# Substitutions in an antibody Fv against a BolA/IbaG family protein

The target was a BolA/IbaG family iron-sulfur metabolism protein from Sphingomonadales.

Target sequence: MTVAQEMETLLKGAFAPSKLEIINDSAKHSGHSGDDGSGESHFTIVIESEHFSGVSRLNRQRKINGALGDIPGQRVHALAIKASAPDE

Starting Fv, with heavy (HC) and light (LC) chains each numbered sequentially: VH: QVQLVQSGAEVKKPGASVKVSCKASGYTFTDSYINWVRQAPGQGLEWMGWIDAEDGGTDYAQKVQGRVTMTADTSTSTAYMDLRSLRSDDTAVYYCARILPGYSPHALDVWGQGTTVTVSS VL: DIVMTQTPLSLSVTPGQPASISCKSSQSLLLFPGLTLLYWYLQKPGQPPQLLIYELSKRASGVPDRFSGSGSGTDFTLKISRVEAEDVGIYYCMQAVSDTYTFGQGTKVEIK

This is the structural model for those sequences.
Amino acid sequence: MTVAQEMETLLKGAFAPSKLEIINDSAKHSGHSGDDGSGESHFTIVIESEHFSGVSRLNRQRKINGALGDIPGQRVHALAIKASAPDE
Amino acid sequence: QVQLVQSGAEVKKPGASVKVSCKASGYTFTDSYINWVRQAPGQGLEWMGWIDAEDGGTDYAQKVQGRVTMTADTSTSTAYMDLRSLRSDDTAVYYCARILPGYSPHALDVWGQGTTVTVSS
Amino acid sequence: DIVMTQTPLSLSVTPGQPASISCKSSQSLLLFPGLTLLYWYLQKPGQPPQLLIYELSKRASGVPDRFSGSGSGTDFTLKISRVEAEDVGIYYCMQAVSDTYTFGQGTKVEIK
């Protein structure tokens, strides 16, 4: 199971998103600081969920990091999050 | 070495403005939100707001709303806090501190050295 | 605004003895199951604040294990199992669950 598949499972379970896209950006950052050579170090998450309604931009990111457990900072070096609510 | 280095001390008269700089080094500046926190002499910490270094989005504490502007220059990895219409109770040490939203601890983990702003007539 | 209330405001501790600081919030700091946005900072004399504990009980990098955070909902505690001279300073709790971050008043810890 790839890191992206694990993240997808965790995010679907936590937020039941209406939109979810997990983009592996690792190849764009090969050889840079934070690249561990795994091909799974840099990701962009685009997610839409009602759980983000009324939640600040930063706290949406905190909710997502909370749902992902130790993946951010341990297995994924860089995580860009584009979180929205359906009413936006 | 990750660090935030702030501009030097300022002495201002009431009604003036002050602009404090916060230069980041040792990490990717655009990954961070730069927060501003002040501390009046002998007092506790008061959060003023933050700026997203990537897109310039801001959120300000209600007490300073309308008097503060936070900006970021990605070409120099520097954040700025501009406080206008200064009053004597704005006398404080002003700190910048970062949050990396995508990285543990998702908290104010690195602080600048502080900038003393004195407002006196 | 979420009001953060620390007790005591001042502590004088014999070296090697434990210390305990209480922080109470005016509302719950739970953002998400298993995620309580309560933080502890230490400001040593003449220094900026430094992060000690994040998300209720997690120690920041480089923070010794004699520091521990605990609590639930609105009632939180920082414990120092054996106070050392380098632990002198002002301890602040902070919440980040609302759009406006707020700090407690601070607890000054001194060595007897």

Every structure and binding effect described here was computed, not measured.

## Trial 1: HC D55L and Y103F

With HC D55L and Y103F, predicted binding was essentially unchanged, so the starting design remained the baseline, the best design so far. HC Leu55 replaced a salt bridge to target Arg57 with packing, while HC Phe103 kept target Ala78 but lost His77.

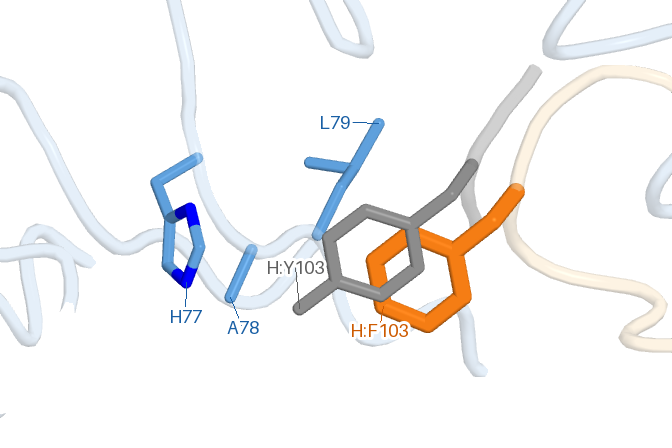
HC Y103F near target His77, Ala78 and Leu79, with the old side chain gray, the new one orange and target residues blue. Only one of the repeated predictions is pictured each time, with dashes for its possible hydrogen bonds; only those that persist from model to model count as bonds in the text.

## Trial 2: HC E54D, LC F32R and V97T

Predicted affinity following HC E54D with LC F32R and V97T turned out lower. LC Phe32 had covered a largely nonpolar patch including target Phe15 and Ala67, whereas arginine reached toward Gly69 and Asp70. The binder shifted, and a new salt bridge from HC Asp54 to target Lys82 apparently could not compensate.

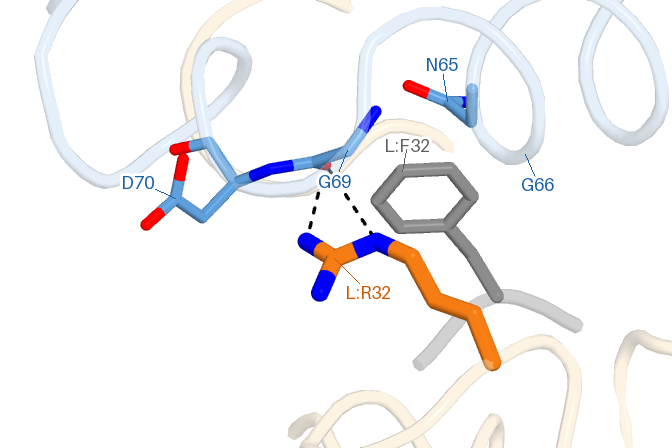
LC F32R near target Gly69 and Asp70, with the old binder overlaid on the new pose.

## Trial 3: HC P101L and H106L, LC L35V

The variant with HC P101L, HC H106L and LC L35V was expected to bind more strongly and became the baseline. HC Leu101 added target Arg57 to proline's contacts. HC Leu106 gave up histidine's hydrogen bond to target Asn65 but lay against Leu58, Gln61 and Arg62, while LC Val35 only grazed the target. Fuller nonpolar coverage of this helix plausibly helped, though no substitution was tested alone.

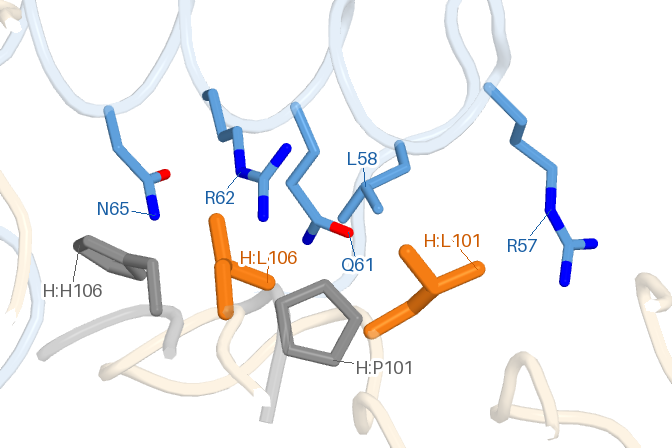
HC H106L and P101L beside target Arg57, Leu58, Gln61, Arg62 and Asn65.

## Trial 4: HC L106W, LC L31Y

For HC L106W and LC L31Y, the prediction was weakened binding. HC Trp106 reached target Asn65 but stopped packing against Leu58 and Arg62, and LC Tyr31 also lost Arg62. The rings may have fitted this helix less well than the leucines.

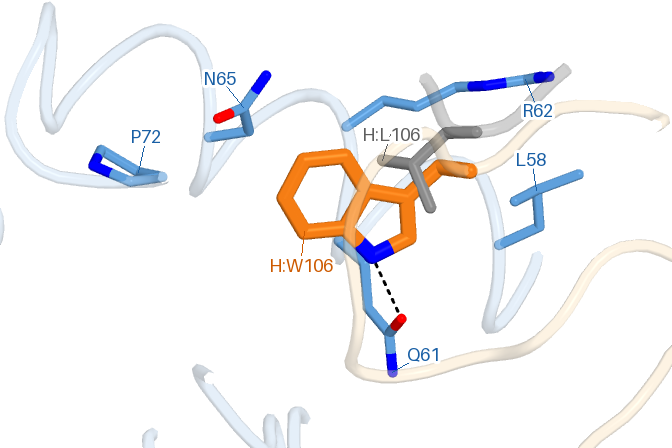
HC L106W beside target Leu58, Gln61, Arg62 and Asn65.

## Trial 5: HC D52T, LC Y39Q

Modelled affinity after HC D52T and LC Y39Q stayed about level, and the baseline stood. HC Thr52 lost the salt bridge to target Arg57, while LC Gln39, like tyrosine, only brushed Arg62. New packing by LC Phe32 and Val35 may have offset the loss.

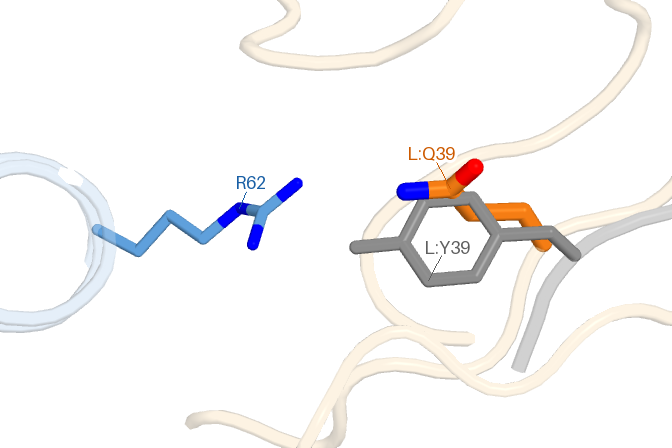
LC Y39Q near target Arg62.

## Trial 6: HC E54D, I99W and G102W

The HC E54D, I99W and G102W variant was predicted to bind far more weakly. Both tryptophans found new packing, but HC Leu106 lost its hold on target Leu58 and Gln61 and its backbone hydrogen bond to Arg62, suggesting crowding. The shorter HC Asp54 also lost glutamate's salt bridge to target Arg57.

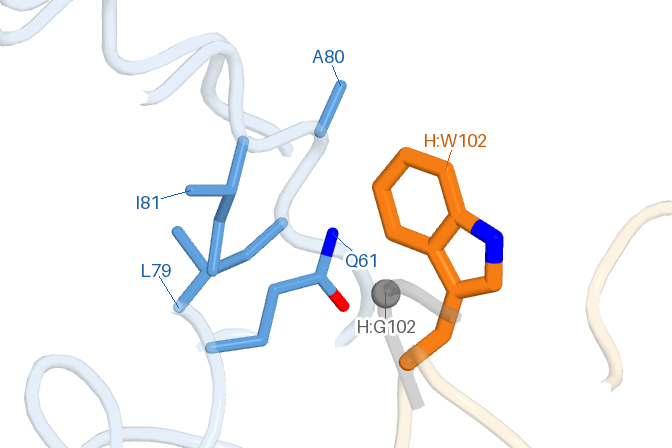
HC G102W near target Gln61, Leu79 and Ala80.

## Trial 7: HC L106V, LC F32Y and Y101I

With HC L106V plus LC F32Y and Y101I, computed binding weakened. HC Val106 no longer reached target Leu58, and LC Ile101 could not make tyrosine's hydrogen bond to Arg62. LC Tyr32 preserved phenylalanine's contacts, making it a less obvious cause.

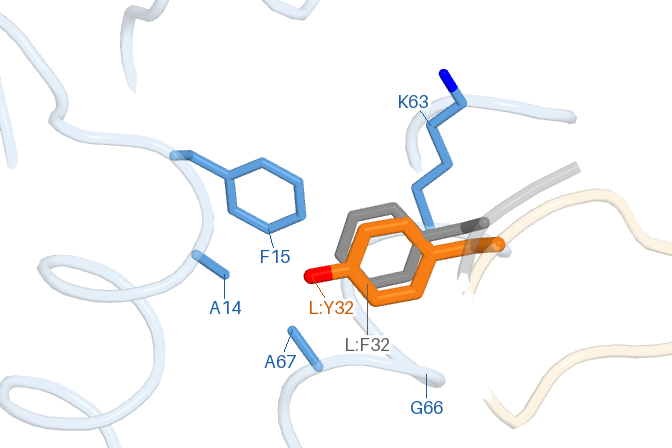
LC F32Y beside target Phe15, Lys63, Gly66 and Ala67.

## Trial 8: HC L101I, LC V97A and Y101W

Predicted affinity following HC L101I with LC V97A and Y101W was about the same, leaving the baseline in place. HC Ile101 retained only target Leu58, and LC Ala97 lost a marginal contact. LC Trp101 exchanged the hydrogen bond to target Arg62 for packing against Leu58, so that bond appeared replaceable.

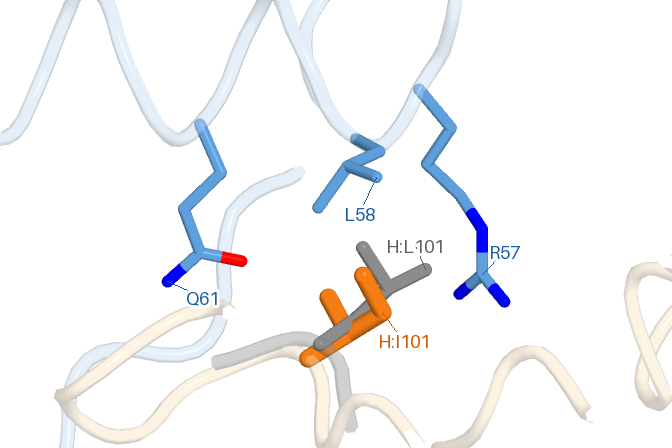
HC L101I near target Arg57, Leu58 and Gln61.

## Trial 9: LC L31I and Y39R

The LC L31I and Y39R variant was expected to bind much more weakly. LC Leu31 had rested against target Asn59, Arg62 and Lys63, but isoleucine only skimmed Arg62. LC Arg39 brought a positive charge close to that same arginine. Both lost packing and repulsion could have contributed.

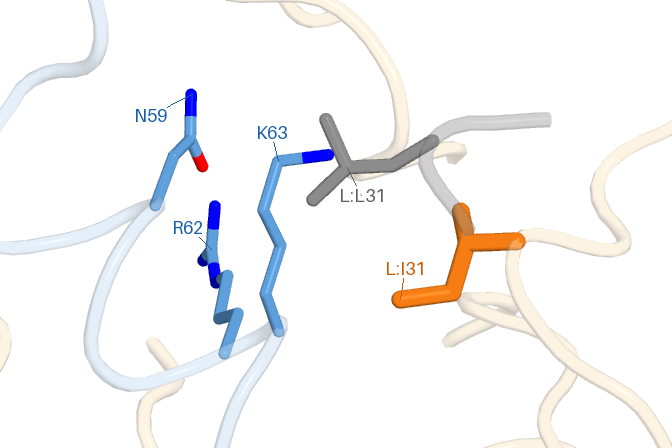
LC L31I near target Asn59, Arg62 and Lys63.

## Trial 10: HC S104Y and L108M

With HC S104Y and L108M, predicted binding improved, and both joined the baseline. Where serine had made no lasting contact, HC Tyr104 lay against target Asn65 and Pro72. Aromatic rings often pack well against proline, a plausible explanation, although HC Met108 might have helped indirectly.

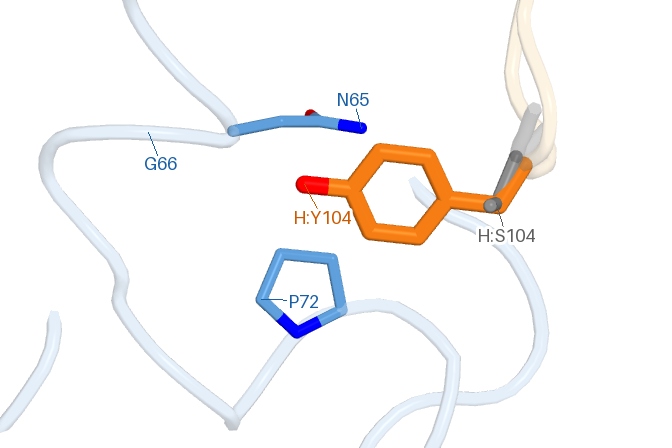
HC S104Y beside target Asn65, Gly66 and Pro72.

## Trial 11: HC L100S, LC P33E and T100V

Computed affinity after HC L100S with LC P33E and T100V turned out far lower. None of these positions steadily touched the target before or after, so direct contacts offered no explanation. The binder did shift, and HC Tyr104 lost target Asn65 and Pro72.

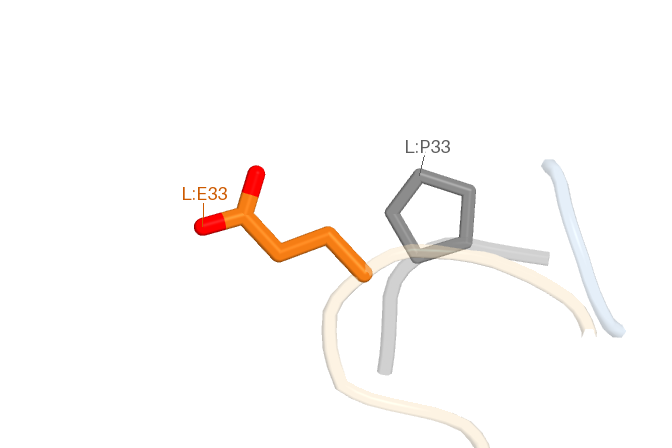
LC P33E, with the old binder overlaid on the new pose and no target residue close enough to draw.

## Trial 12: HC Y104L and A107Y, LC L37W

The variant with HC Y104L, HC A107Y and LC L37W was predicted to bind more weakly. In a shifted pose, HC Leu104 gained neighbours including target Ile64, Leu79 and Ile81, and LC Trp37 added Asn65. However, HC Tyr107 made no stable contact, and HC Tyr103 left target His77 and Ala78. Richer local packing evidently did not ensure a better interface.

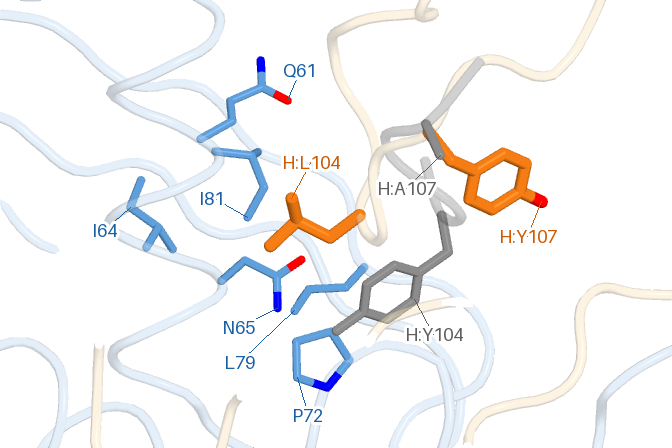
HC Y104L and A107Y with target Ile64, Asn65, Pro72 and Leu79, the old binder overlaid on the new pose.

## Trial 13: HC L106Y, LC V35L and S98T

For HC L106Y with LC V35L and S98T, the prediction was weakened binding. HC Tyr106 kept leucine's contacts and hydrogen-bonded to target Asn65, while LC Leu35 regained Arg62. The cost may have lain elsewhere, since hydrogen bonds from HC Gly102 to target Leu79 and from LC Tyr39 to target Arg62 disappeared.

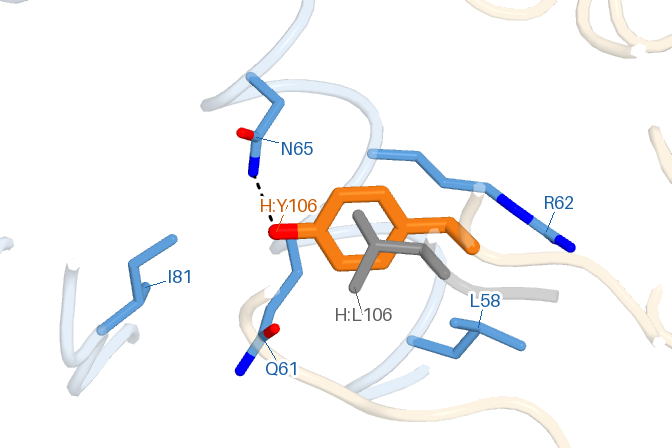
HC L106Y beside target Leu58, Gln61, Arg62 and Asn65.

## Trial 14: HC I99A and L106Q, LC A96T

Modelled affinity following HC I99A, HC L106Q and LC A96T fell sharply. HC Ala99 lost target Leu58, and HC Gln106 traded packing against Gln61 and Arg62 for hydrogen bonds to Gln61 and Asn65. LC Thr96 bonded to target Arg62. Polar groups must shed water to pair, so these bonds may not have repaid the lost packing.

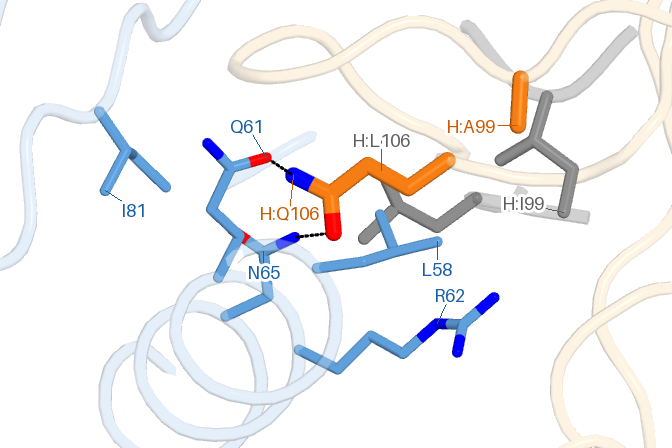
HC L106Q and I99A near target Leu58, Gln61, Arg62 and Asn65.

## Trial 15: HC D52E, LC V35W and Y39D

The variant with HC D52E, LC V35W and LC Y39D was expected to bind far more weakly. HC Glu52 kept the salt bridge to target Arg57, and LC Trp35 reached Asn65 and Gly66. LC Asp39 lost tyrosine's hydrogen bond to target Arg62 without forming a salt bridge. An unpaired charge or the tryptophan's bulk may have been costly.

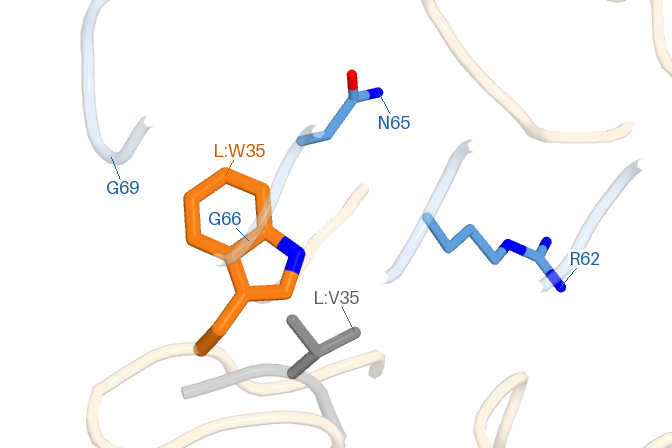
LC V35W near target Arg62, Asn65 and Gly66.

## Trial 16: HC L100S and P105I, LC S98N

With HC L100S, HC P105I and LC S98N, predicted binding improved, and all were kept. None made a steady target contact, so the effect was presumably indirect, perhaps through loop shape. HC Asp31 gained a salt bridge to target Arg57 and HC Leu101 engaged Gln61, while HC Gly102 lost its hydrogen bonds. HC L100S had also appeared in trial 11, a warning against judging one substitution by its group's outcome.

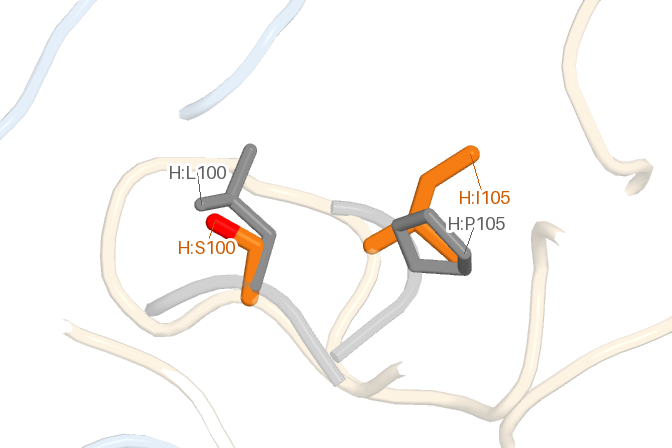
HC L100S and P105I, with no target residue close enough to draw.

## The final design

The best design came from trial 16 and was predicted to bind far more strongly than the start, with a confidently modelled interface. It carried HC L100S, P101L, S104Y, P105I, H106L and L108M, plus LC L35V and S98N.

Final sequence: VH: QVQLVQSGAEVKKPGASVKVSCKASGYTFTDSYINWVRQAPGQGLEWMGWIDAEDGGTDYAQKVQGRVTMTADTSTSTAYMDLRSLRSDDTAVYYCARISLGYYILAMDVWGQGTTVTVSS VL: DIVMTQTPLSLSVTPGQPASISCKSSQSLLLFPGVTLLYWYLQKPGQPPQLLIYELSKRASGVPDRFSGSGSGTDFTLKISRVEAEDVGIYYCMQAVNDTYTFGQGTKVEIK

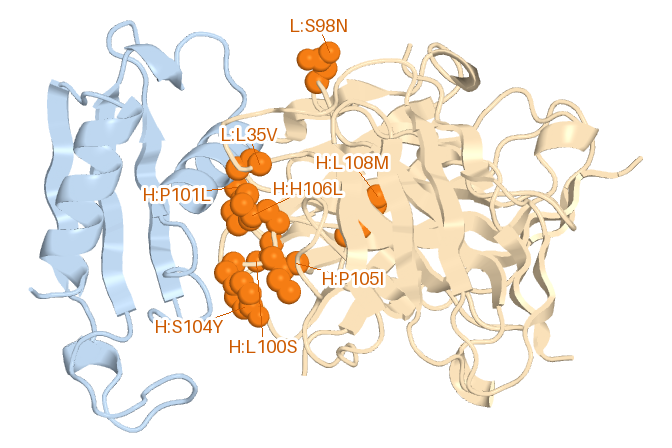
The final complex, with the target pale blue, the binder pale orange and the changed side chains as orange spheres.

## What the predictions favored

The predictions favored nonpolar coverage of the target helix from Arg57 to Ala67, though grouped substitutions left individual preferences uncertain. HC Tyr33, Ile99, Leu101 and Leu106 surrounded target Leu58, and every trial replacing HC Leu106 fared worse. LC Leu31 covered target Asn59, Arg62 and Lys63. Aromatic rings suited the flanks, with LC Phe32 against target Phe15 and Ala67, and HC Tyr104 against target Pro72.

Acidic HC Asp31, Asp52 and Glu54 paired with target Arg57, although individual salt bridges there appeared expendable. LC Asp99 hydrogen-bonded to target Ser56 and Asn59.

The predictions disfavored designs with either charge at LC 39, arginine at LC 32, tryptophans in the central HC loop, or hydrogen bonds gained at the expense of packing against the helix.